Mutating a nanobody against a Cro/C1-type helix-turn-helix protein

The target is a bacterial protein containing a Cro/C1-type helix-turn-helix domain, and the sequence used may be only one domain of it.

Target sequence: MKDLNVAIDINKGMLGVINDMNELNFVDGIKTLNKLYGVTLKALARHTGINYSTLRCMCNTEDKCISNANCREAIQNLKVIYISK

Starting nanobody: QVQLQESGGGLVMTGGSLRLSCAVSGRAEGVLLAAWFRQAPGKEREFVSGMNWYDGSTYSADSVKDRFTISRDKTKNTVYLQMNSLKPEDTAVYYCAASLLLSDRRIRRPEQYSYWGQGTQVTVSS

Folding the sequences together gives this model.
């Protein structure tokens, strides 16, 4: 189940990362959420819509592997999940 | 959300030293990269020195690596730039920058940094 009700502030640092993400720093953002803030790659796959194996490849190679448009969509999906509008 | 305030700039003679400070406030706990950039009149902003706050690694431009040292005070959320053996070509506005994203590969790129201070003038006279 997707969590459509983003908690008011689960982690201010994590929200800051998502707010600052763009297509140029996408891989760095994913790695920061995963390695530092402990968001699993499975959760990121669910929340971004990006295939788990693609996310794993990004983290291991630091190659984005998807288009800028797909990155922007993934970031928007993360914002919907984790940041109330 | 992250505010940066530089201080410590001024006028100094060639061969002198200055220590720049950058106070980080707001969501300072989330800062993972901090760096100093500089911009001389008529030139593009260039990387001076940077620090990965997560592991403490430091990086410096070749032109300053033997003379400038970046450091931080974890208890004050402050990053410093110690500048020794100053030369007239070091004259510039120095900017502090911060990022909430972890990236050693992009630490030298101004586009990596979402938060910037207003700058502090350093002038090195002959």
């Amino acid at each position: 189940m997707k969590d459509l009700n983003v908690a008011i502030d689960i982690n201010k640092g994590m929200l800051g990362v998502i707010n600052d993400m763009n297509e140029l720093n996408f891989v760095d953002g994913i790695k920061t959420l995963n390695k530092l803030y402990g968001v699993t790659l499975k959760a990121l796959a669910r929340h971004t819509g990006i295939n788990y194996s693609t996310l794993r490849c990004m983290c291991n190679t630091e190659d984005k592997c998807i288009s800028n448009a797909n990155c922007r969509e993934a970031i928007q999906n993360l914002k919907v999940i984790y940041i109330s509008k | 959300q992250v505010q940066l305030q530089e201080s410590g700039g001024g006028l100094v003679m060639t061969g002198g030293s200055l220590r720049l400070s950058c106070a980080v406030s707001g969501r300072a706990e989330g800062v993972l990269l901090a760096a100093w950039f500089r911009q001389a009149p008529g030139k593009e902003r260039e990387f001076v020195s940077g620090m990965n706050w997560y592991d403490g690694s430091t990086y410096s431009a070749d032109s300053v690596k033997d003379r400038f040292t970046i450091s931080r005070d974890k208890t004050k959320n402050t990053v410093y730039l110690q500048m020794n053996s100053l030369k007239p070509e070091d004259t510039a506005v120095y900017y502090c920058a911060a990022s909430l994203l972890l990236s050693d590969r992009r630490i030298r790129r101004p586009e990596q940094y979402s938060y910037w201070g207003q700058g502090t003038q350093v002038t090195v006279s002959s």

Numbering is sequential along each chain, without an antibody scheme. Every structure and binding outcome here was computed, and none was measured.

The site was mostly helical. It combined a nonpolar patch around target Gly16, Val17 and Gly29 with the acids Asp20, Asp28 and, in a loop, Glu62. Lys12 and Leu36 flanked it. The starting nanobody addressed the patch and the acids with CDR3, while CDR1 and CDR2 reached the flanks. Each candidate was made from the best design so far, the parent sequence, and compared with it.

Candidate 1. With Tyr54 to Ser and Leu100 to Met applied, predicted binding was reduced. Binder Tyr54 had rested against target Leu36, and binder Leu100 against target Gly16. A glycine leaves a helix surface exposed, which may suit compact leucine better than flexible methionine. The candidate could not be placed reliably, however, and the starting design remained the parent sequence.

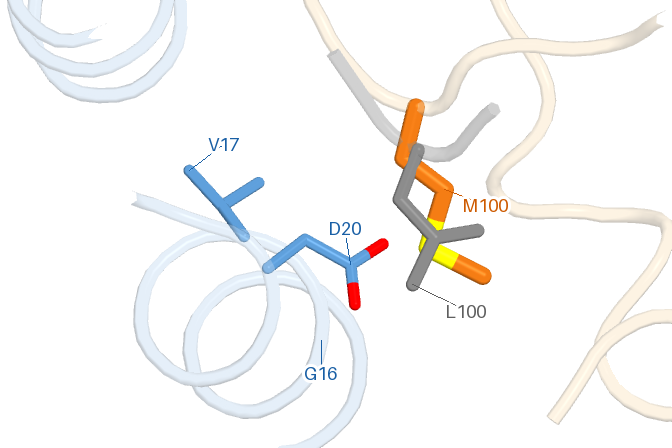
Leu100 to Met near target Gly16, Val17 and Asp20, with the old side chain gray, the new one orange and target residues blue, as in all the close-ups. The close-ups each come from a single predicted structure, whose polar contacts are dashed; the description keeps to bonds found in a majority of the models.

Candidate 2. The Arg27 to His and Arg106 to His variant was predicted to bind worse. Binder Arg27 had hydrogen-bonded to the backbone of target Lys12, and binder Arg106 had formed a salt bridge with target Asp28. Histidine is shorter and mostly neutral, so it probably replaced neither well, though no dependable pose emerged to show this.

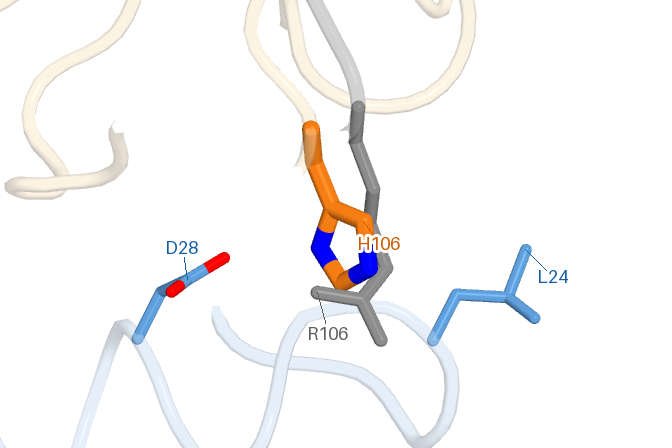
Arg106 to His beside target Leu24 and Asp28.

Candidate 3. The predicted effect of Arg106 to Phe with Ser114 to Ala was to weaken binding. The new contacts were uncertain, but phenylalanine cannot form a salt bridge with target Asp28. Binder Ser114 had only grazed target Asp20, making the lost charge the more plausible cause.

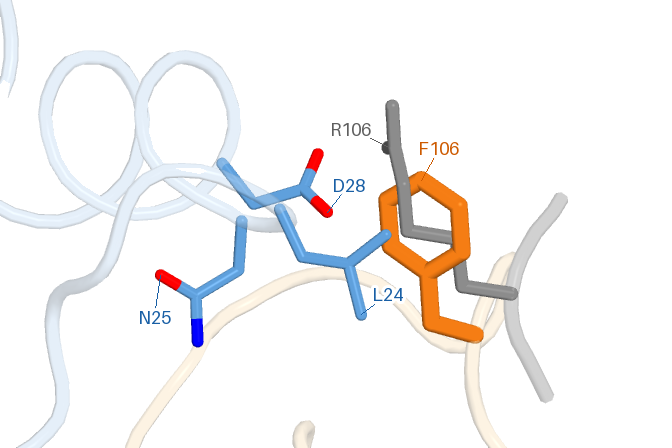
Arg106 to Phe beside target Leu24, Asn25 and Asp28.

Candidate 4. Once Leu102 to Ile, Ser103 to Thr and Tyr115 to Ser were made, the modelled interaction was severely undermined. In the parent sequence, the backbone of Leu102 had hydrogen-bonded to target Thr32, Ser103 to target Asp28, and Tyr115 to target Asp20. Adjacent beta-branched residues may have strained the loop, and serine lacks tyrosine's reach. With no trustworthy pose, these remained inferences.

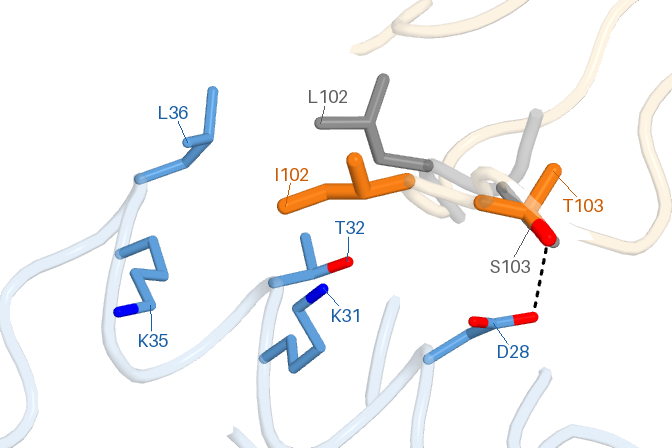
Leu102 to Ile and Ser103 to Thr near target Asp28, Lys31, Thr32 and Leu36.

Candidate 5. Leu101 to Phe, Leu102 to Asp and Ser114 to Ala gave a binder predicted to be much looser than the parent sequence. Binder Leu101 had nestled among target Val17, Asn25, Asp28 and Gly29. The mutations put a bulkier group in that pocket and a negative charge close to an already acidic surface. Either could have hurt, and the binding geometry was unresolved.

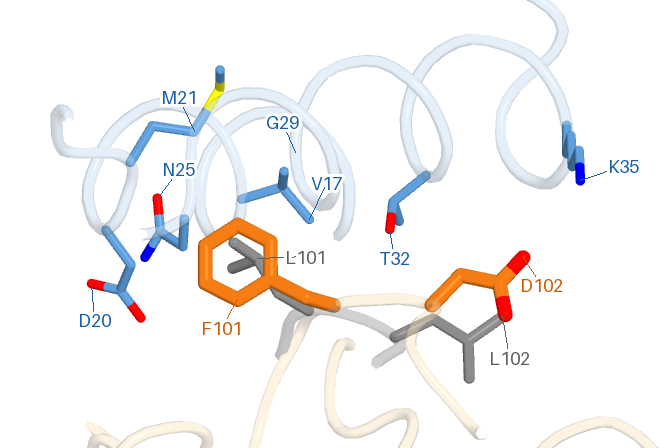
Leu101 to Phe and Leu102 to Asp near target Val17, Asp20, Gly29 and Thr32.

Candidate 6. When Tyr54 to Val and Gln112 to Leu were put into the binder, predicted affinity rose sharply. Val54 gave up the tyrosine's contact with target Leu36, while Leu112 lay against target Asp28, which the glutamine had merely brushed. The pose also shifted. Closer packing by CDR3 and release of the CDR2 contact may both have let the nanobody settle better. Both mutations were carried forward in the new parent sequence.

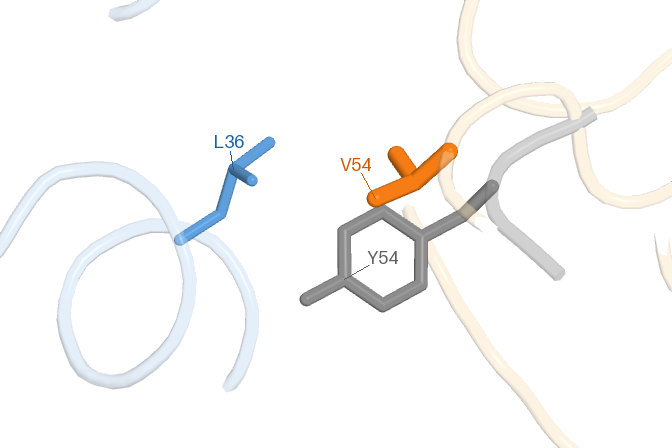
Tyr54 to Val beside target Leu36.

Candidate 7. With Leu101 to Asn and Arg105 to Tyr applied, modelled binding was much reduced. Asparagine put a polar amide where leucine had covered target Val17 and Gly29. Binder Arg105 had formed a salt bridge with target Glu62 and a hydrogen bond to the backbone of Thr61. No convincing pose was found, perhaps because a nonpolar anchor and a charge pair were removed together.

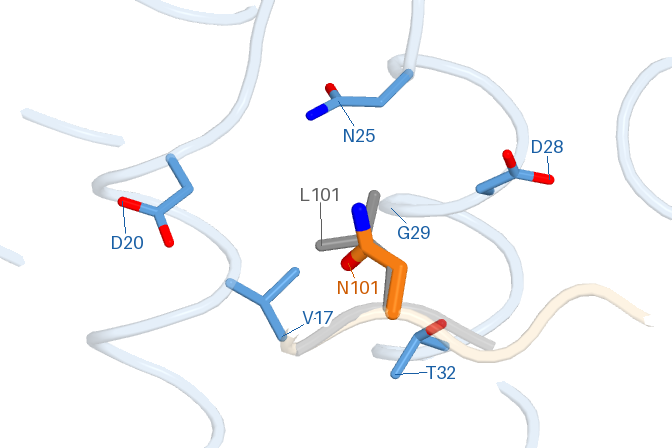
Leu101 to Asn among target Val17, Asn25, Asp28 and Gly29.

Candidate 8. The Leu32 to Phe and Leu102 to Glu variant was computed to bind far worse. Binder Phe32 still touched target Leu36, and binder Glu102 kept the backbone hydrogen bond to target Thr32. What disappeared was the packing of side chain 102 against Leu36. The backbone bond alone was apparently not enough, and a carboxylate suits that nonpolar neighbour poorly, although Phe32 may have shared the blame.

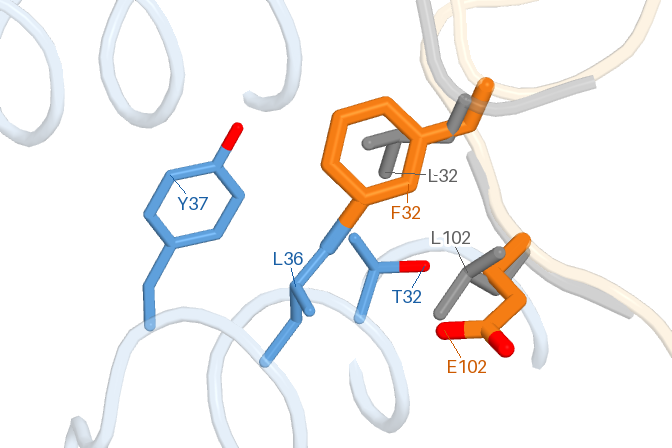
Leu102 to Glu and Leu32 to Phe near target Thr32, Leu36 and Tyr37.

Candidate 9. The expected effect of Leu101 to Val with Tyr115 to Phe was to weaken binding greatly. The shorter valine lost target Val17 and Asn25, lying instead against Asp20, Asp28 and Gly29. Phe115, lacking the hydroxyl, lost the hydrogen bond to target Asp20 and nearly all contact with it. Binder Ser114 and the backbone of Leu100 picked up hydrogen bonds to Asp20, and binder Ser103 moved against target Asp28 as Leu112 left it. This rearrangement evidently did not compensate.

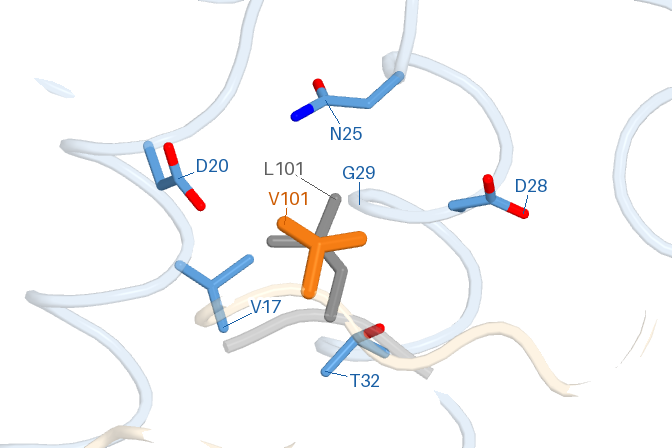
Leu101 to Val among target Val17, Asp20, Asn25, Asp28 and Gly29.

Candidate 10. Once Leu100 to Asp, Arg106 to His and Ser114 to Thr were made, the predicted interaction was badly undermined. In this parent sequence, Leu100 and Ser114 both touched target Asp20, and Arg106 formed salt bridges with both target Asp28 and Glu62. Adding an acid beside Asp20 while removing that positive charge was probably doubly unfavourable, though the new pose was too uncertain to read.

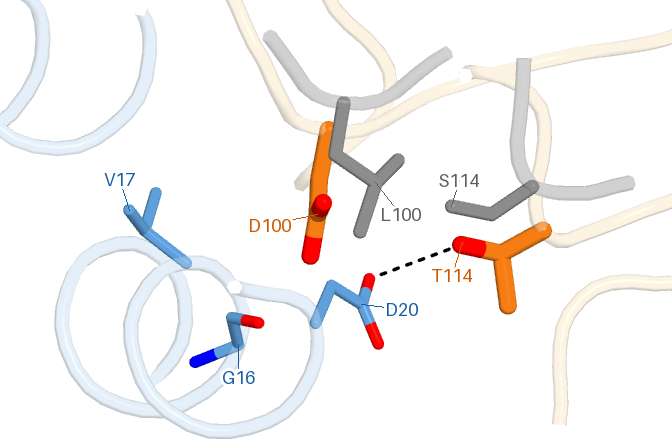
Leu100 to Asp and Ser114 to Thr near target Gly16, Val17 and Asp20.

Candidate 11. Glu29 to Val and Leu101 to Tyr gave a binder expected to be looser than the parent sequence. Binder residue 29 only traded a glancing contact with target Lys12 for one with Ala7. Tyr101 kept the leucine's partners and hydrogen-bonded to the backbone of target Val17, Asp20 and Met21, and binder Arg106 gained contact with target Val27. However, binder Ser103 lost its hydrogen bond to target Asp28, and Arg105 its packing against target Glu62. The ring may have fitted at the expense of the neighbouring loop.

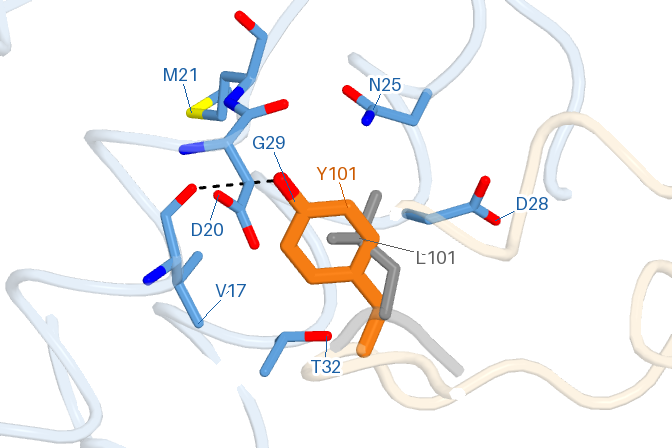
Leu101 to Tyr among target Val17, Asp20, Met21, Asn25 and Gly29.

Candidate 12. When Leu101 to Glu and Leu102 to Tyr were put in, computed affinity fell steeply. The leucines had covered the pocket at target Val17 and the side of target Leu36, respectively. The candidate had no reliable placement, but the old one would have partly buried a glutamate near target Asp20 and Asp28, a likelier problem than the ring at 102.

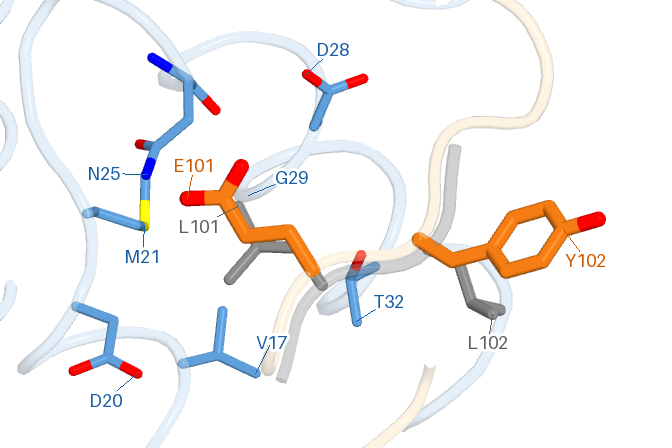
Leu101 to Glu and Leu102 to Tyr, laid onto the earlier design's pose, near target Val17, Asp20, Asp28 and Thr32.

Candidate 13. With Leu101 to Phe, Arg109 to Tyr and Leu112 to Gln applied, predicted binding was greatly reduced. Binder Arg109 had made no persistent target contact. The other mutations enlarged the residue in the pocket at target Val17 and removed the leucine lying against target Asp28. They were the natural suspects, although no firm pose was obtained.

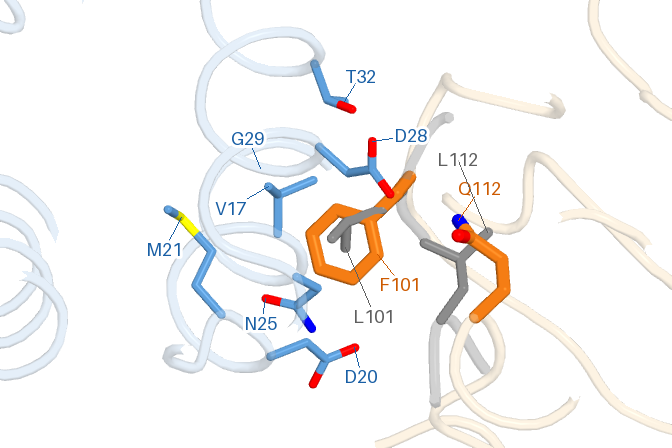
Leu101 to Phe and Leu112 to Gln near target Val17, Asn25, Asp28 and Gly29.

Candidate 14. The Leu101 to Phe and Arg106 to Phe variant was predicted to bind far worse. Phe101 retained the leucine's contacts and extended to target Asp20 and Met21, while binder Leu102 gained packing against target Thr32. Phe106, however, hardly reached target Asp28, and the salt bridges to Asp28 and Glu62 vanished along with a hydrogen bond to the Glu62 backbone. Extra nonpolar contact seemed a poor exchange for those interactions.

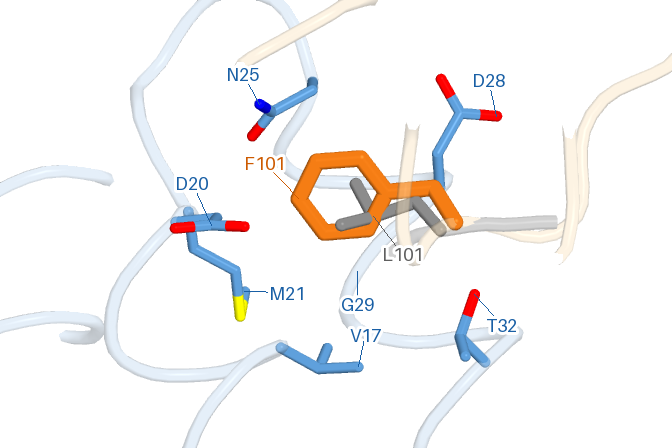
Leu101 to Phe among target Val17, Asp20, Met21, Asn25 and Gly29.

Candidate 15. The computed effect of Leu101 to Val with Leu112 to Asp was to weaken binding severely. The model settled on no clear arrangement. Valine probably underfilled the pocket, as its contacts in candidate 9 suggested, and aspartate placed a like charge where binder Leu112 had touched target Asp28.

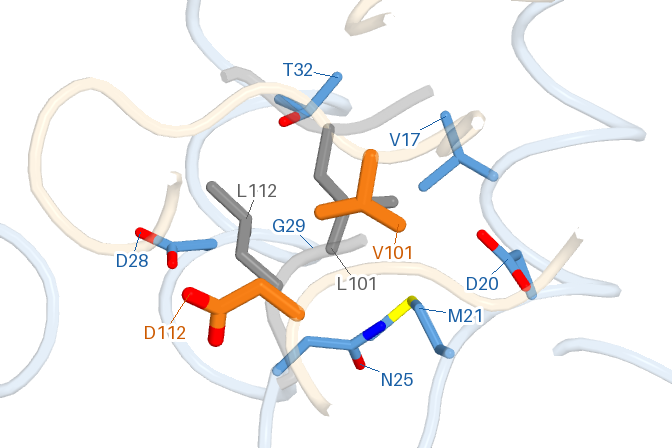
Leu101 to Val and Leu112 to Asp near target Val17, Asn25, Asp28 and Gly29.

Candidate 16. Once Gly30 to Phe, Leu102 to Trp and Ser103 to Asn were made, the predicted interaction was strengthened. Binder Gly30 had made no lasting contact, whereas Phe30 lay across target Asp9, Lys12 and Gly13. Trp102 preserved the backbone bond to target Thr32 and the packing against Leu36. Asn103 kept the serine's hydrogen bond to target Asp28 and added others to Lys31 and Glu62, as suits an amide that can both donate and accept. These gains plausibly outweighed the new approach of binder Arg105 to the like-charged target Lys31. All three mutations entered the parent sequence.

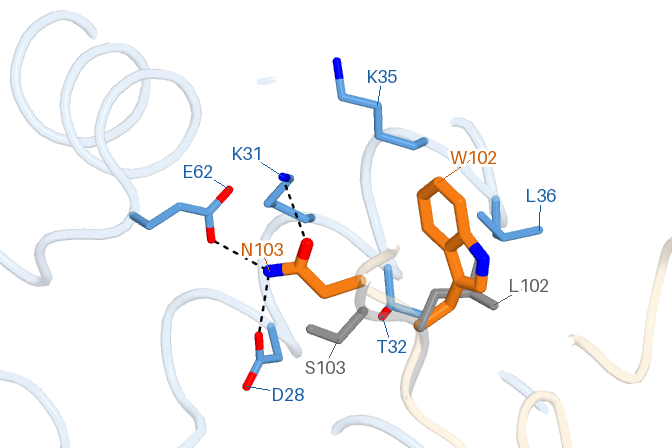
Ser103 to Asn and Leu102 to Trp near target Asp28, Lys31, Thr32, Leu36 and Glu62.

Candidate 17. Leu32 to Arg and Trp102 to Leu gave a binder predicted to be tighter than the parent sequence. Binder Leu32 had by then only skimmed target Thr32. The longer arginine lay against target Leu36 and hydrogen-bonded to Tyr37, using both its aliphatic stem and its polar tip. Leu102 made the same contacts as the tryptophan, so the arginine was the likelier source of the gain. Hydrogen bonds from binder Asn103 to target Lys31 and from Arg105 to the target Asn60 backbone were lost. This candidate became the parent sequence.

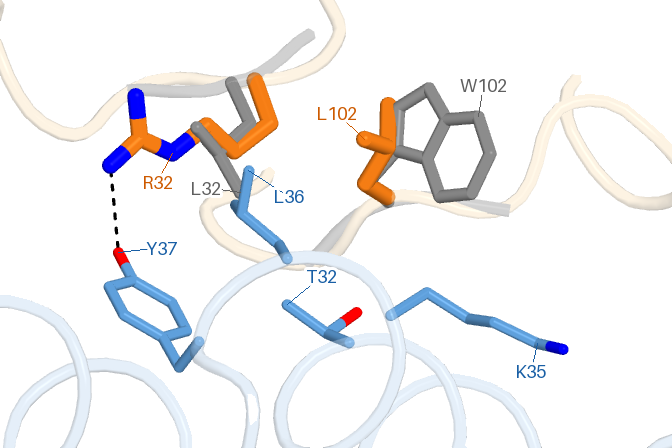
Trp102 to Leu and Leu32 to Arg near target Thr32, Leu36 and Tyr37.

Candidate 18. When Arg32 to Ala, Asn103 to Ser and Arg109 to Leu were put in, predicted affinity fell. Ala32 reached neither target Leu36 nor Tyr37. Ser103 kept the hydrogen bond to target Asp28 but lost Lys31 and Glu62, and residue 109 stayed clear of the target. Binder Arg105 gained a bond to the target Thr61 backbone, while Ser114 slipped off target Asp20. Shortening side chains 32 and 103 probably explained the decline.

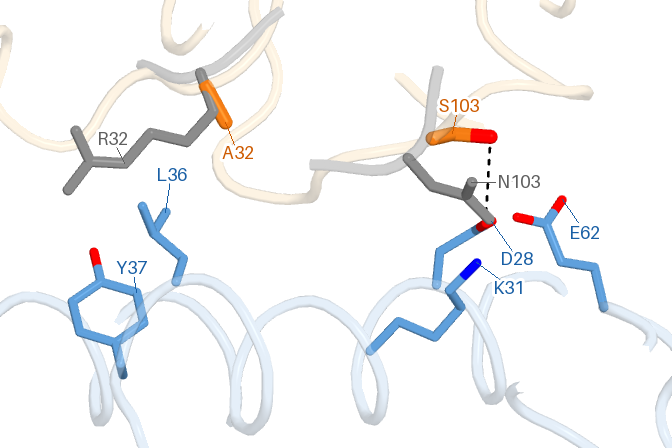
Asn103 to Ser and Arg32 to Ala near target Asp28, Lys31, Leu36, Tyr37 and Glu62.

Candidate 17 was the best overall, with a confidently modelled interface and much stronger predicted binding than the start. It carried Gly30 to Phe, Leu32 to Arg, Tyr54 to Val, Ser103 to Asn and Gln112 to Leu.

Final nanobody: QVQLQESGGGLVMTGGSLRLSCAVSGRAEFVRLAAWFRQAPGKEREFVSGMNWVDGSTYSADSVKDRFTISRDKTKNTVYLQMNSLKPEDTAVYYCAASLLLNDRRIRRPELYSYWGQGTQVTVSS

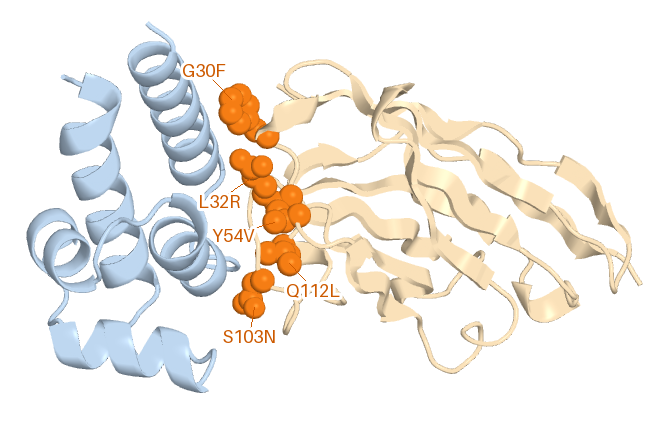
The whole final complex, with the target pale blue, the binder pale orange and side chains that differ from the start as orange spheres.

Because mutations always came in groups, the preferences at single positions are inferences. At the centre, the predictions favoured a run of binder leucines: Leu100 over target Gly16, Leu101 in the pocket of Val17, Asn25, Asp28 and Gly29, and Leu102 against Leu36 with its backbone bonded to Thr32. Tryptophan was also accommodated at 102, whereas every candidate that replaced Leu101 fared worse.

Around that core, they favoured partners for the target's acids: binder Arg105 for Glu62, Arg106 for Asp28, Asn103 for both, and the Tyr115 hydroxyl for Asp20, with Leu112 shielding Asp28. On the flanks, they favoured an aromatic ring at binder position 30 over target Lys12 and Gly13, and a long hydrogen-bond donor at 32 reaching Tyr37. The predictions argued against acids at binder positions 100, 101, 102 and 112, and against giving up the CDR3 salt bridges for extra nonpolar contact.